Side-chain changes in a minibinder against an archaeal HTH asnC-type domain-containing protein

The starting design was a 66-residue minibinder, modelled with its first helix lying across a helix and a strand of the target, an archaeal HTH asnC-type domain-containing protein. A short binder strand paired with that target strand, and flanking loops added contacts.

Starting design: SAAERERFRVFKIEHREAHRLVNRVRKAGIENVRIPTKFGPGDEPEVTRQKTAAVRAKVDAILAAN

Target: MKTNRDIEILRILENDARISEKDIATMLGASEADIKKQIERLRKEKIIKKFKTVIDWRKAGEHEVNAVIQAKVVPQERAGFERTCREISKDPRVRGVYVATGDYDLMLFVEGKNIDEISEFVTDKLAPKKEIVGTNTHIIMKVFKRDGEMFIDDEVKRLKVSL

Structure prediction before any mutation:
């Protein structure tokens, strides 16, 4: 059963997944035991899918290549390409699969150890599918914000130089 | 078919080369560029090669200017 407190708990955890149940209880004026039960139920019901950490891998010294890949599907196959999306979703390099409006039908977020891995995904896993008639691979040059988190440093106020 | 296998063989080679070229720009830290990278898996090999040649020309120009 979903409650207003369920939503409040979810918003808190979305901002800080490591916050203690005690602190959530204090914030919401509830017992820690009740908060614990609610979180356990939200996990059992798969409303909470996973607790994840947002990591700046570049700062950690790992330099993966990220891409946004658009794919175009032949018109007569659009109603039934759910199987295609499910097959694409099985590849661990694929971090997102979206059916979207626009000139392309699929938008994919793909991470690879190097550029060759990105290209191999397109050439070996995507393009061989007969329903895929167009691809457009966008290599991500720089990340400013992802998953609600900034990946650039706070802006330092610059002094203007008048001439 | 033989024609399909040749198209995919060229697609794989040329797609990889084109994206290796794009990667040289990324590794150089050059961010505000547009490099056309639309590849159709059904394209004839000559069309696919022309797309990679266009990518090469664009990348060469970008790197020379920076």
């Amino acid at each position: 059963m979903k409650t207003n407190r369920d939503i409040e708990i979810l918003r808190i955890l979305e901002n800080d997944a490591r916050i203690s149940e005690k602190d959530i209880a204090t914030m919401l004026g509830a017992s820690e035991a009740d908060i614990k039960k609610q979180i356990e139920r939200l996990r059992k019901e798969k409303i909470i899918k996973k607790f994840k950490t947002v990591i700046d891998w570049r700062k950690a010294g790992e330099h993966e290549v990220n891409a946004v890949i658009q794919a175009k599907v032949v018109p007569q196959e659009r109603a039934g390409f759910e199987r295609t999306c499910r097959e694409i979703s099985k590849d661990p390099r694929v971090r997102g699969v979206y059916v979207a409006t626009g000139d392309y039908d699929l938008m994919l977020f793909v991470e690879g150890k190097n550029i060759d891995e990105i290209s191999e995904f397109v050439t070996d896993k995507l393009a061989p599918k007969k329903e895929i008639v167009g691809t457009n691979t966008h290599i991500i040059m720089k990340v400013f914000k992802r998953d609600g988190e900034m990946f650039i440093d706070d802006e330092v106020k610059r002094l203007k130089v008048s001439l | 078919s033989a024609a399909e296998r040749e198209r995919f063989r060229v697609f794989k080679i040329e797609h990889r080369e084109a994206h290796r070229l794009v990667n040289r720009v990324r590794k150089a830290g050059i961010e505000n560029v547009r490099i056309p990278t639309k590849f159709g898996p059904g394209d004839e090999p000559e069309v696919t090669r022309q797309k990679t040649a266009a990518v090469r020309a664009k990348v060469d120009a970008i790197l020379a200017a920076n």

All structures, and all gains, losses and ties described here, were computed rather than measured. Each variant was made from the running best, and its changes were kept only if it improved on that design. Residues belong to the binder unless assigned to the target.

The first variant combined F11→L, at a helix position that rested on target T123 and A127, with I30→M, at a loop position that grazed target M141. It was predicted to preserve affinity. Both new residues only brushed the same partners, suggesting that close packing by the F11 ring was dispensable.

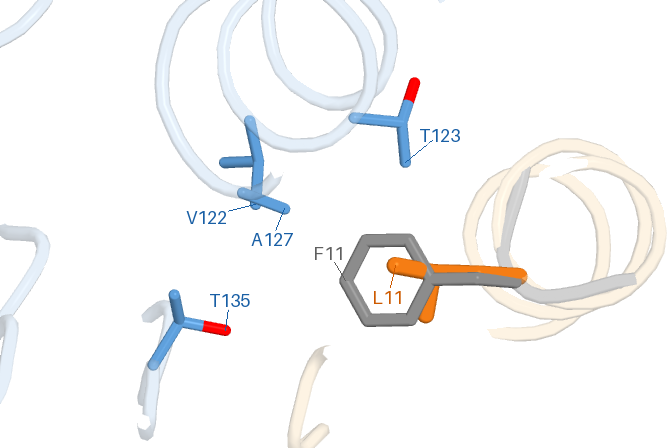
F11→L near target T123 and A127, with the old side chain gray, the new one orange and target residues blue. Only one of the repeated predictions is pictured each time, with dashes for its possible hydrogen bonds; some don't hold up in repeat predictions, and the text doesn't count them.

R16→N and V25→L altered two helix residues, the first joined to target S119 by a backbone hydrogen bond and the second lying against target M141. This variant was predicted to bind more loosely. N16 still touched target S119, but L25 hardly reached target M141, and hydrogen bonds from H15 to target S119 and from T37 to the target T137 backbone disappeared. Either change may have unsettled the fit.

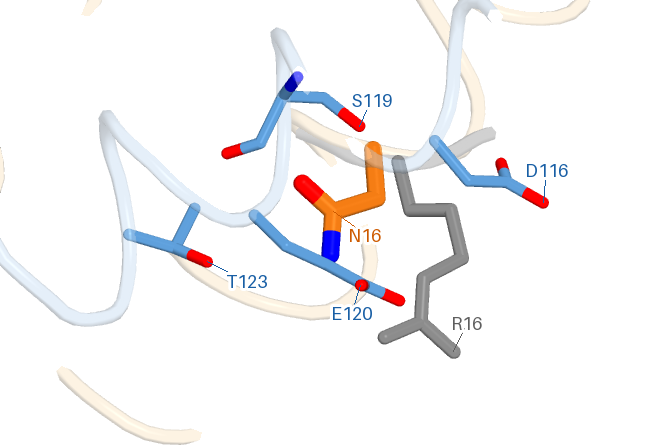
R16→N beside target D116, S119, E120 and T123.

F8→R replaced a helix ring that lay against target A127 and P128. With it in place, modelled engagement improved, and the variant became the running best. R8 only skimmed target P128, while P41 gained contact with target G134. These small shifts did not clearly explain the gain.

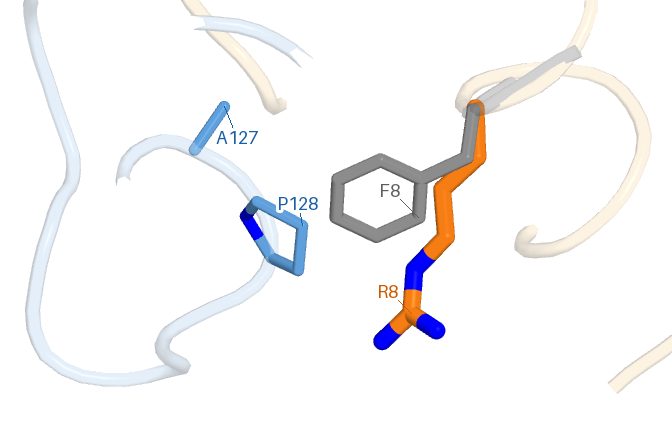
F8→R beside target A127 and P128.

T37→I and P41→F changed the loops flanking the binder strand. T37 had hydrogen-bonded to target N136 and the target T137 backbone, and P41 had touched target A127, I132, V133 and G134. The variant behaved computationally as an improved binder, and both changes were carried forward. I37 and F41 formed backbone-to-backbone hydrogen bonds with target T137 and V133, respectively, and the ring also reached target V122, L126 and T135. Longer strand pairing and more nonpolar burial were plausible causes, but neither change was isolated.

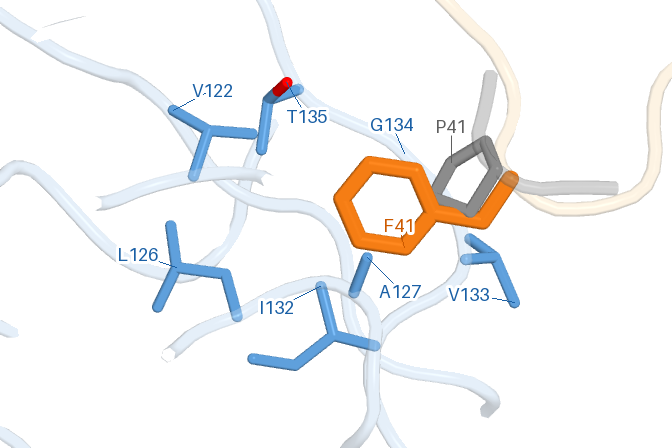
P41→F among target V122, L126, A127 and I132 to T135.

E31→Y removed a loop carboxylate that formed a salt bridge with target K142. The prediction classed it as affinity-preserving. Y31 lay against target M141, K142 and F144, so added packing may have offset the lost charge pair.

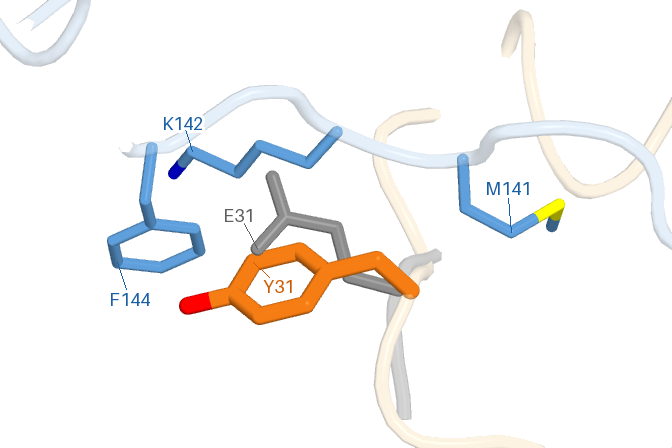
E31→Y beside target M141, K142 and F144.

R16→T and R20→L replaced two helix arginines, one with a backbone hydrogen bond to target S119 and the other salt-bridged to target D116. Binding was predicted to loosen. Both replacements made only glancing contact, and H19 left target T137. Losing positive charge near the acidic target D116 was a likely contributor.

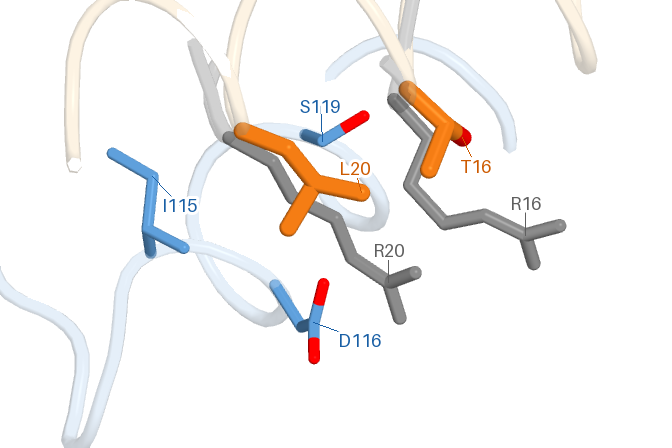
R16→T and R20→L near target I115, D116 and S119.

H15→F was paired with R16→A. Both original residues hydrogen-bonded to target S119, and H15 also leaned on target V122 and T123. In the model, the target was engaged as well as by the running best. F15 kept the packing without the hydrogen bond, A16 made little contact, and H19 gained a hydrogen bond to target T137. Arginine at position 16 thus appeared unnecessary in this setting.

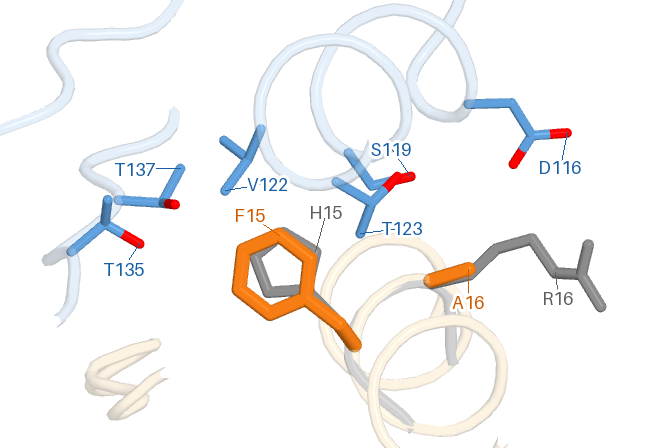
H15→F and R16→A near target S119, V122, T123 and T137.

K12→H altered a helix contact with target T123, while F41→Y added a hydroxyl to the ring lodged between the target helix and strand. The variant was modelled as a severely compromised binder. H12 still met target T123, whereas Y41 lost target V122 and L126 and hydrogen-bonded to target T135. This cast suspicion on the tyrosine without separating the two changes.

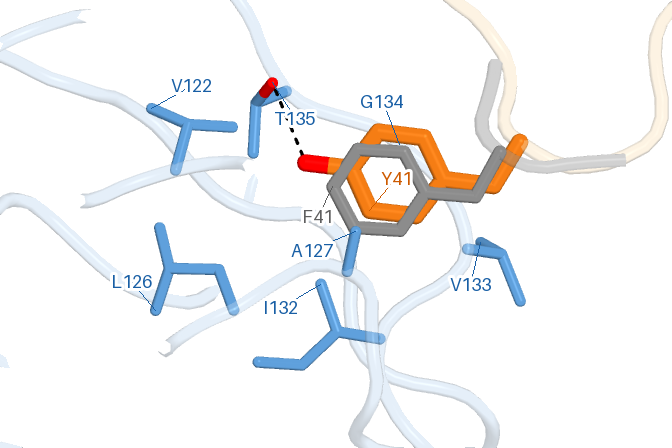
F41→Y among target V122, L126, A127 and I132 to T135.

R16→K changed the residue bonded through the backbone to target S119, and F41→P withdrew the ring from target V122, L126 and their neighbours. The pair was computed to preserve affinity. P41 touched only target A127 and V133, but K16 and K12 gained salt bridges to target E120 and D124, respectively. Either these compensated, or F41 contributed less than its broad contacts implied.

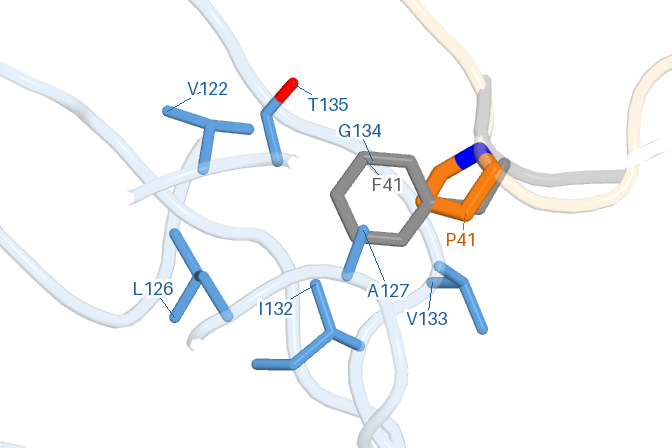
F41→P near target V122, L126, A127 and V133.

H19→L replaced a helix residue touching target I115, I118, S119 and T137, and F41→V shortened the side chain reaching target V122 and L126. Predicted binding matched the running best. L19 added target I139, while V41 lost the deeper contacts but kept its backbone bond to target V133. A smaller nonpolar residue at position 41 seemed tolerable, possibly with help from the leucine.

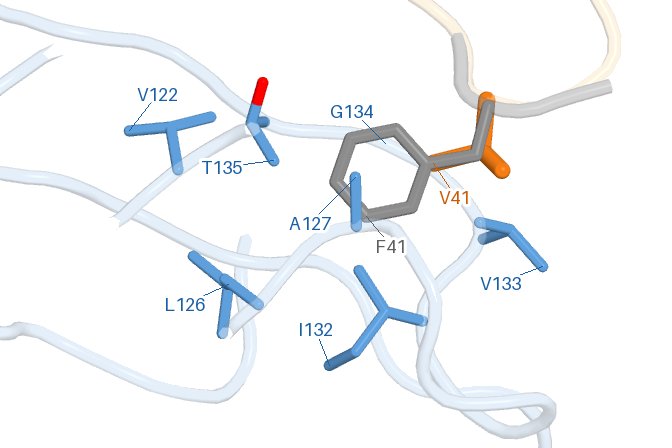
F41→V near target V122, L126, A127, I132 and V133.

K38→R changed a strand residue resting on target N136. With arginine in place, modelled engagement was about the same. R38 kept that contact and hydrogen-bonded to target Y104, a bond that may have offered little advantage over bonding to water.

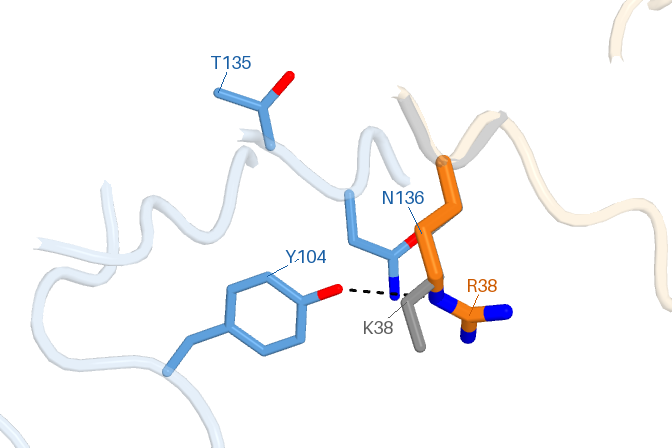
K38→R beside target Y104, T135 and N136.

F39→L altered the strand residue whose backbone paired with target T135, and G42→W enlarged a loop residue that grazed target V133. The variant behaved as a far poorer binder in the prediction. It could not be placed reliably on the target, so contacts offered no explanation. The loop may have needed glycine's flexibility, or the strand the support of F39.

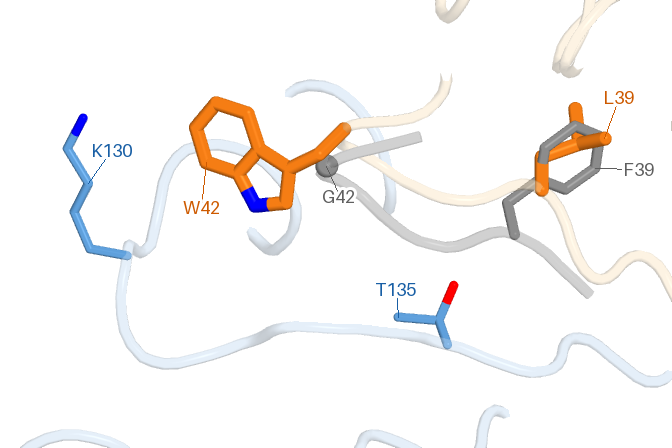
F39→L and G42→W with target K130 and T135.

F41→Y was then made alone, on the ring that contacted target V122, L126, A127 and I132 to T135. It was predicted to lower affinity sharply. Y41 again hydrogen-bonded to target T135 and lost target V122 and L126. Since proline and valine had also given up those nonpolar contacts in tolerated variants, the likelier cost was fitting a bulky, hydroxyl-tipped ring into a hydrophobic recess.

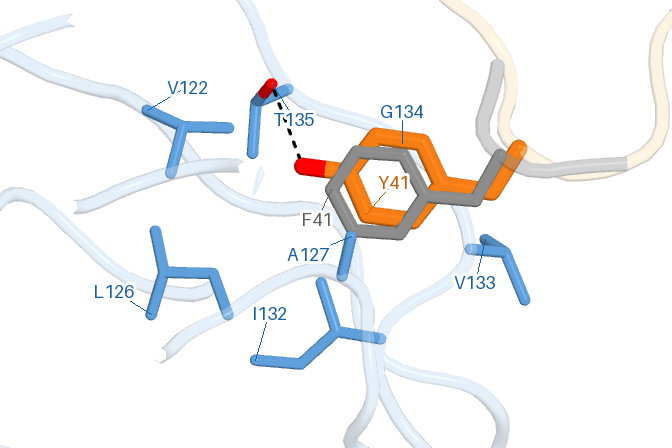
F41→Y with target V122, L126, V133 and T135.

V22→Q put a polar amide where a helix valine met target I139. Binding was expected to be much looser. No dependable bound arrangement emerged, but a longer side chain needing hydrogen-bond partners would plausibly fit poorly against isoleucine.

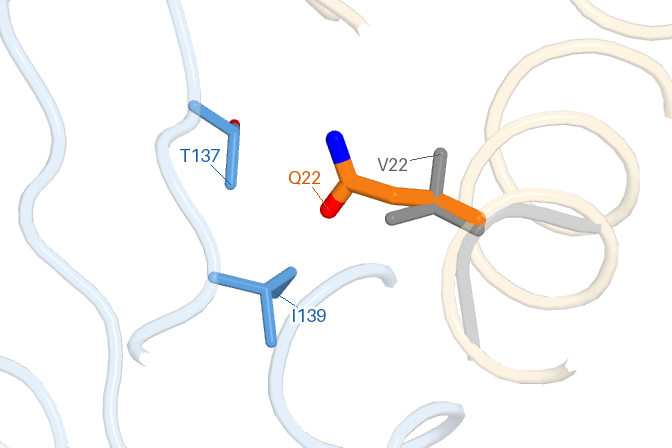
V22→Q with target T137 and I139.

F11→N removed the ring on target T123 and A127, and R16→K changed the residue bonded to target S119. With both in place, modelled engagement was worse than for the running best. Each new residue made only marginal contact, and H15 lost its hydrogen bond to target S119. Leucine at 11 and lysine at 16 had been tolerated in other variants, making the small, polar N11 the likelier cause.

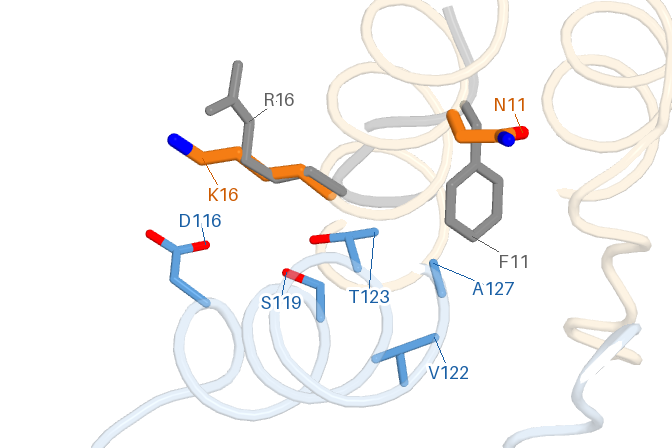
F11→N and R16→K near target D116, S119, T123 and A127.

H15→Y and H19→L replaced histidines one helical turn apart, the first on target S119, V122 and T123, the second on target I115, I118, S119 and T137. The variant was predicted to be an improved binder and became the running best. Y15 kept the packing and exchanged a hydrogen bond to target S119 for one to target T137. L19 reached target I139, and K12 and R16 formed salt bridges with target D124 and D116, respectively. Earlier variants containing F15 or L19 had only tied, so the tyrosine hydroxyl may have mattered, perhaps together with the leucine.

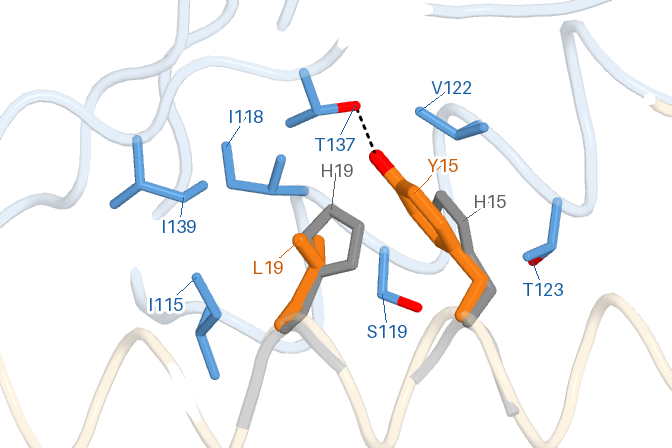
H15→Y and H19→L among target I115, I118, S119, V122, T137 and I139.

F11→W enlarged the ring on target V122, T123 and A127, while F41→P removed the ring between the target helix and strand. The combination was computed to be affinity-preserving. W11 kept the same partners, and P41 lost target V122, L126 and the backbone bond to target V133. This again suggested that F41 was replaceable.

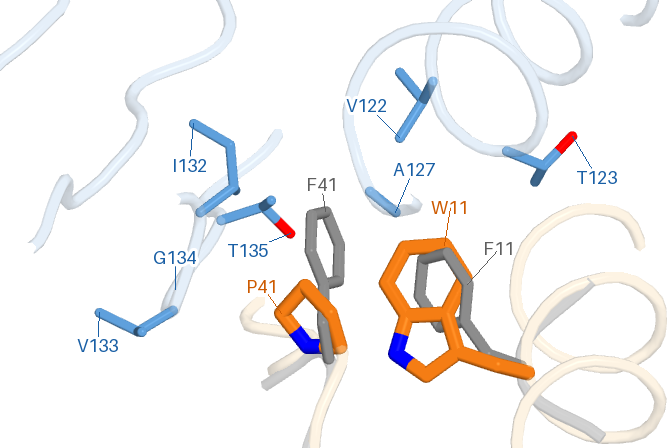
F11→W and F41→P near target V122, T123, A127 and V133.

L19→I reshaped the side chain on target I115, I118, S119 and I139, and N23→F enlarged a helix residue touching target I115. Predicted binding was looser. I19 gained target T137 but lost target I118 and S119, F23 added target V65, and R20 lost its salt bridge to target D116. Branching near the backbone or the added ring may have shifted the helix.

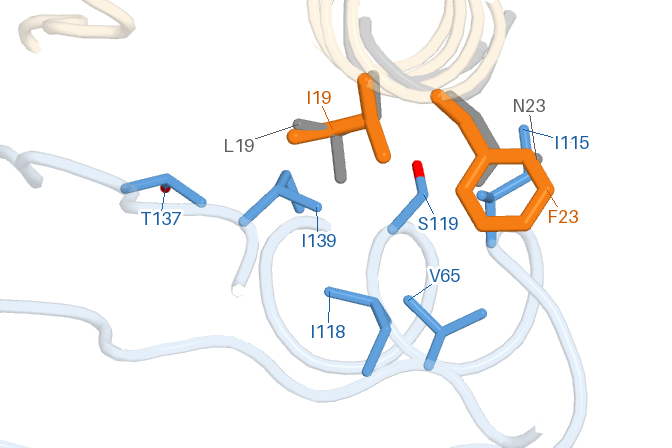
L19→I and N23→F near target V65, I115, I118, T137 and I139.

The best design overall carried F8→R, H15→Y, H19→L, T37→I and P41→F. It was predicted to bind far better than the starting design, with a confidently modelled interface.

Final design: SAAERERRRVFKIEYREALRLVNRVRKAGIENVRIPIKFGFGDEPEVTRQKTAAVRAKVDAILAAN

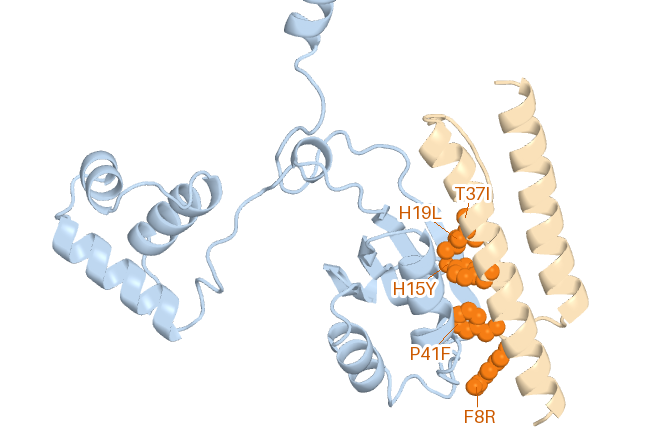
The final complex, with the target pale blue, the binder pale orange and side chains differing from the start as orange spheres.

Overall, the predictions favored a largely nonpolar helix face against this target: a sizeable hydrophobic residue at 11, tyrosine at 15 reaching target T137, leucine at 19 among the target isoleucines, and valine at 22 against target I139. They preferred arginine to phenylalanine at 8, and the best design kept basic residues at 12, 16 and 20 facing target D124 and D116, although 16 could vary. Beside the helix, they favored backbone pairing of I37, F39 and F41 with the target strand, with phenylalanine at 41 replaceable by valine or proline in the combinations tried.

The clearest things to avoid were tyrosine at 41, glutamine at 22, and leucine at 39 combined with tryptophan at 42. The predictions also disfavored paired changes that made position 11 polar, broke the R20 salt bridge, or combined asparagine at 16 with leucine at 25.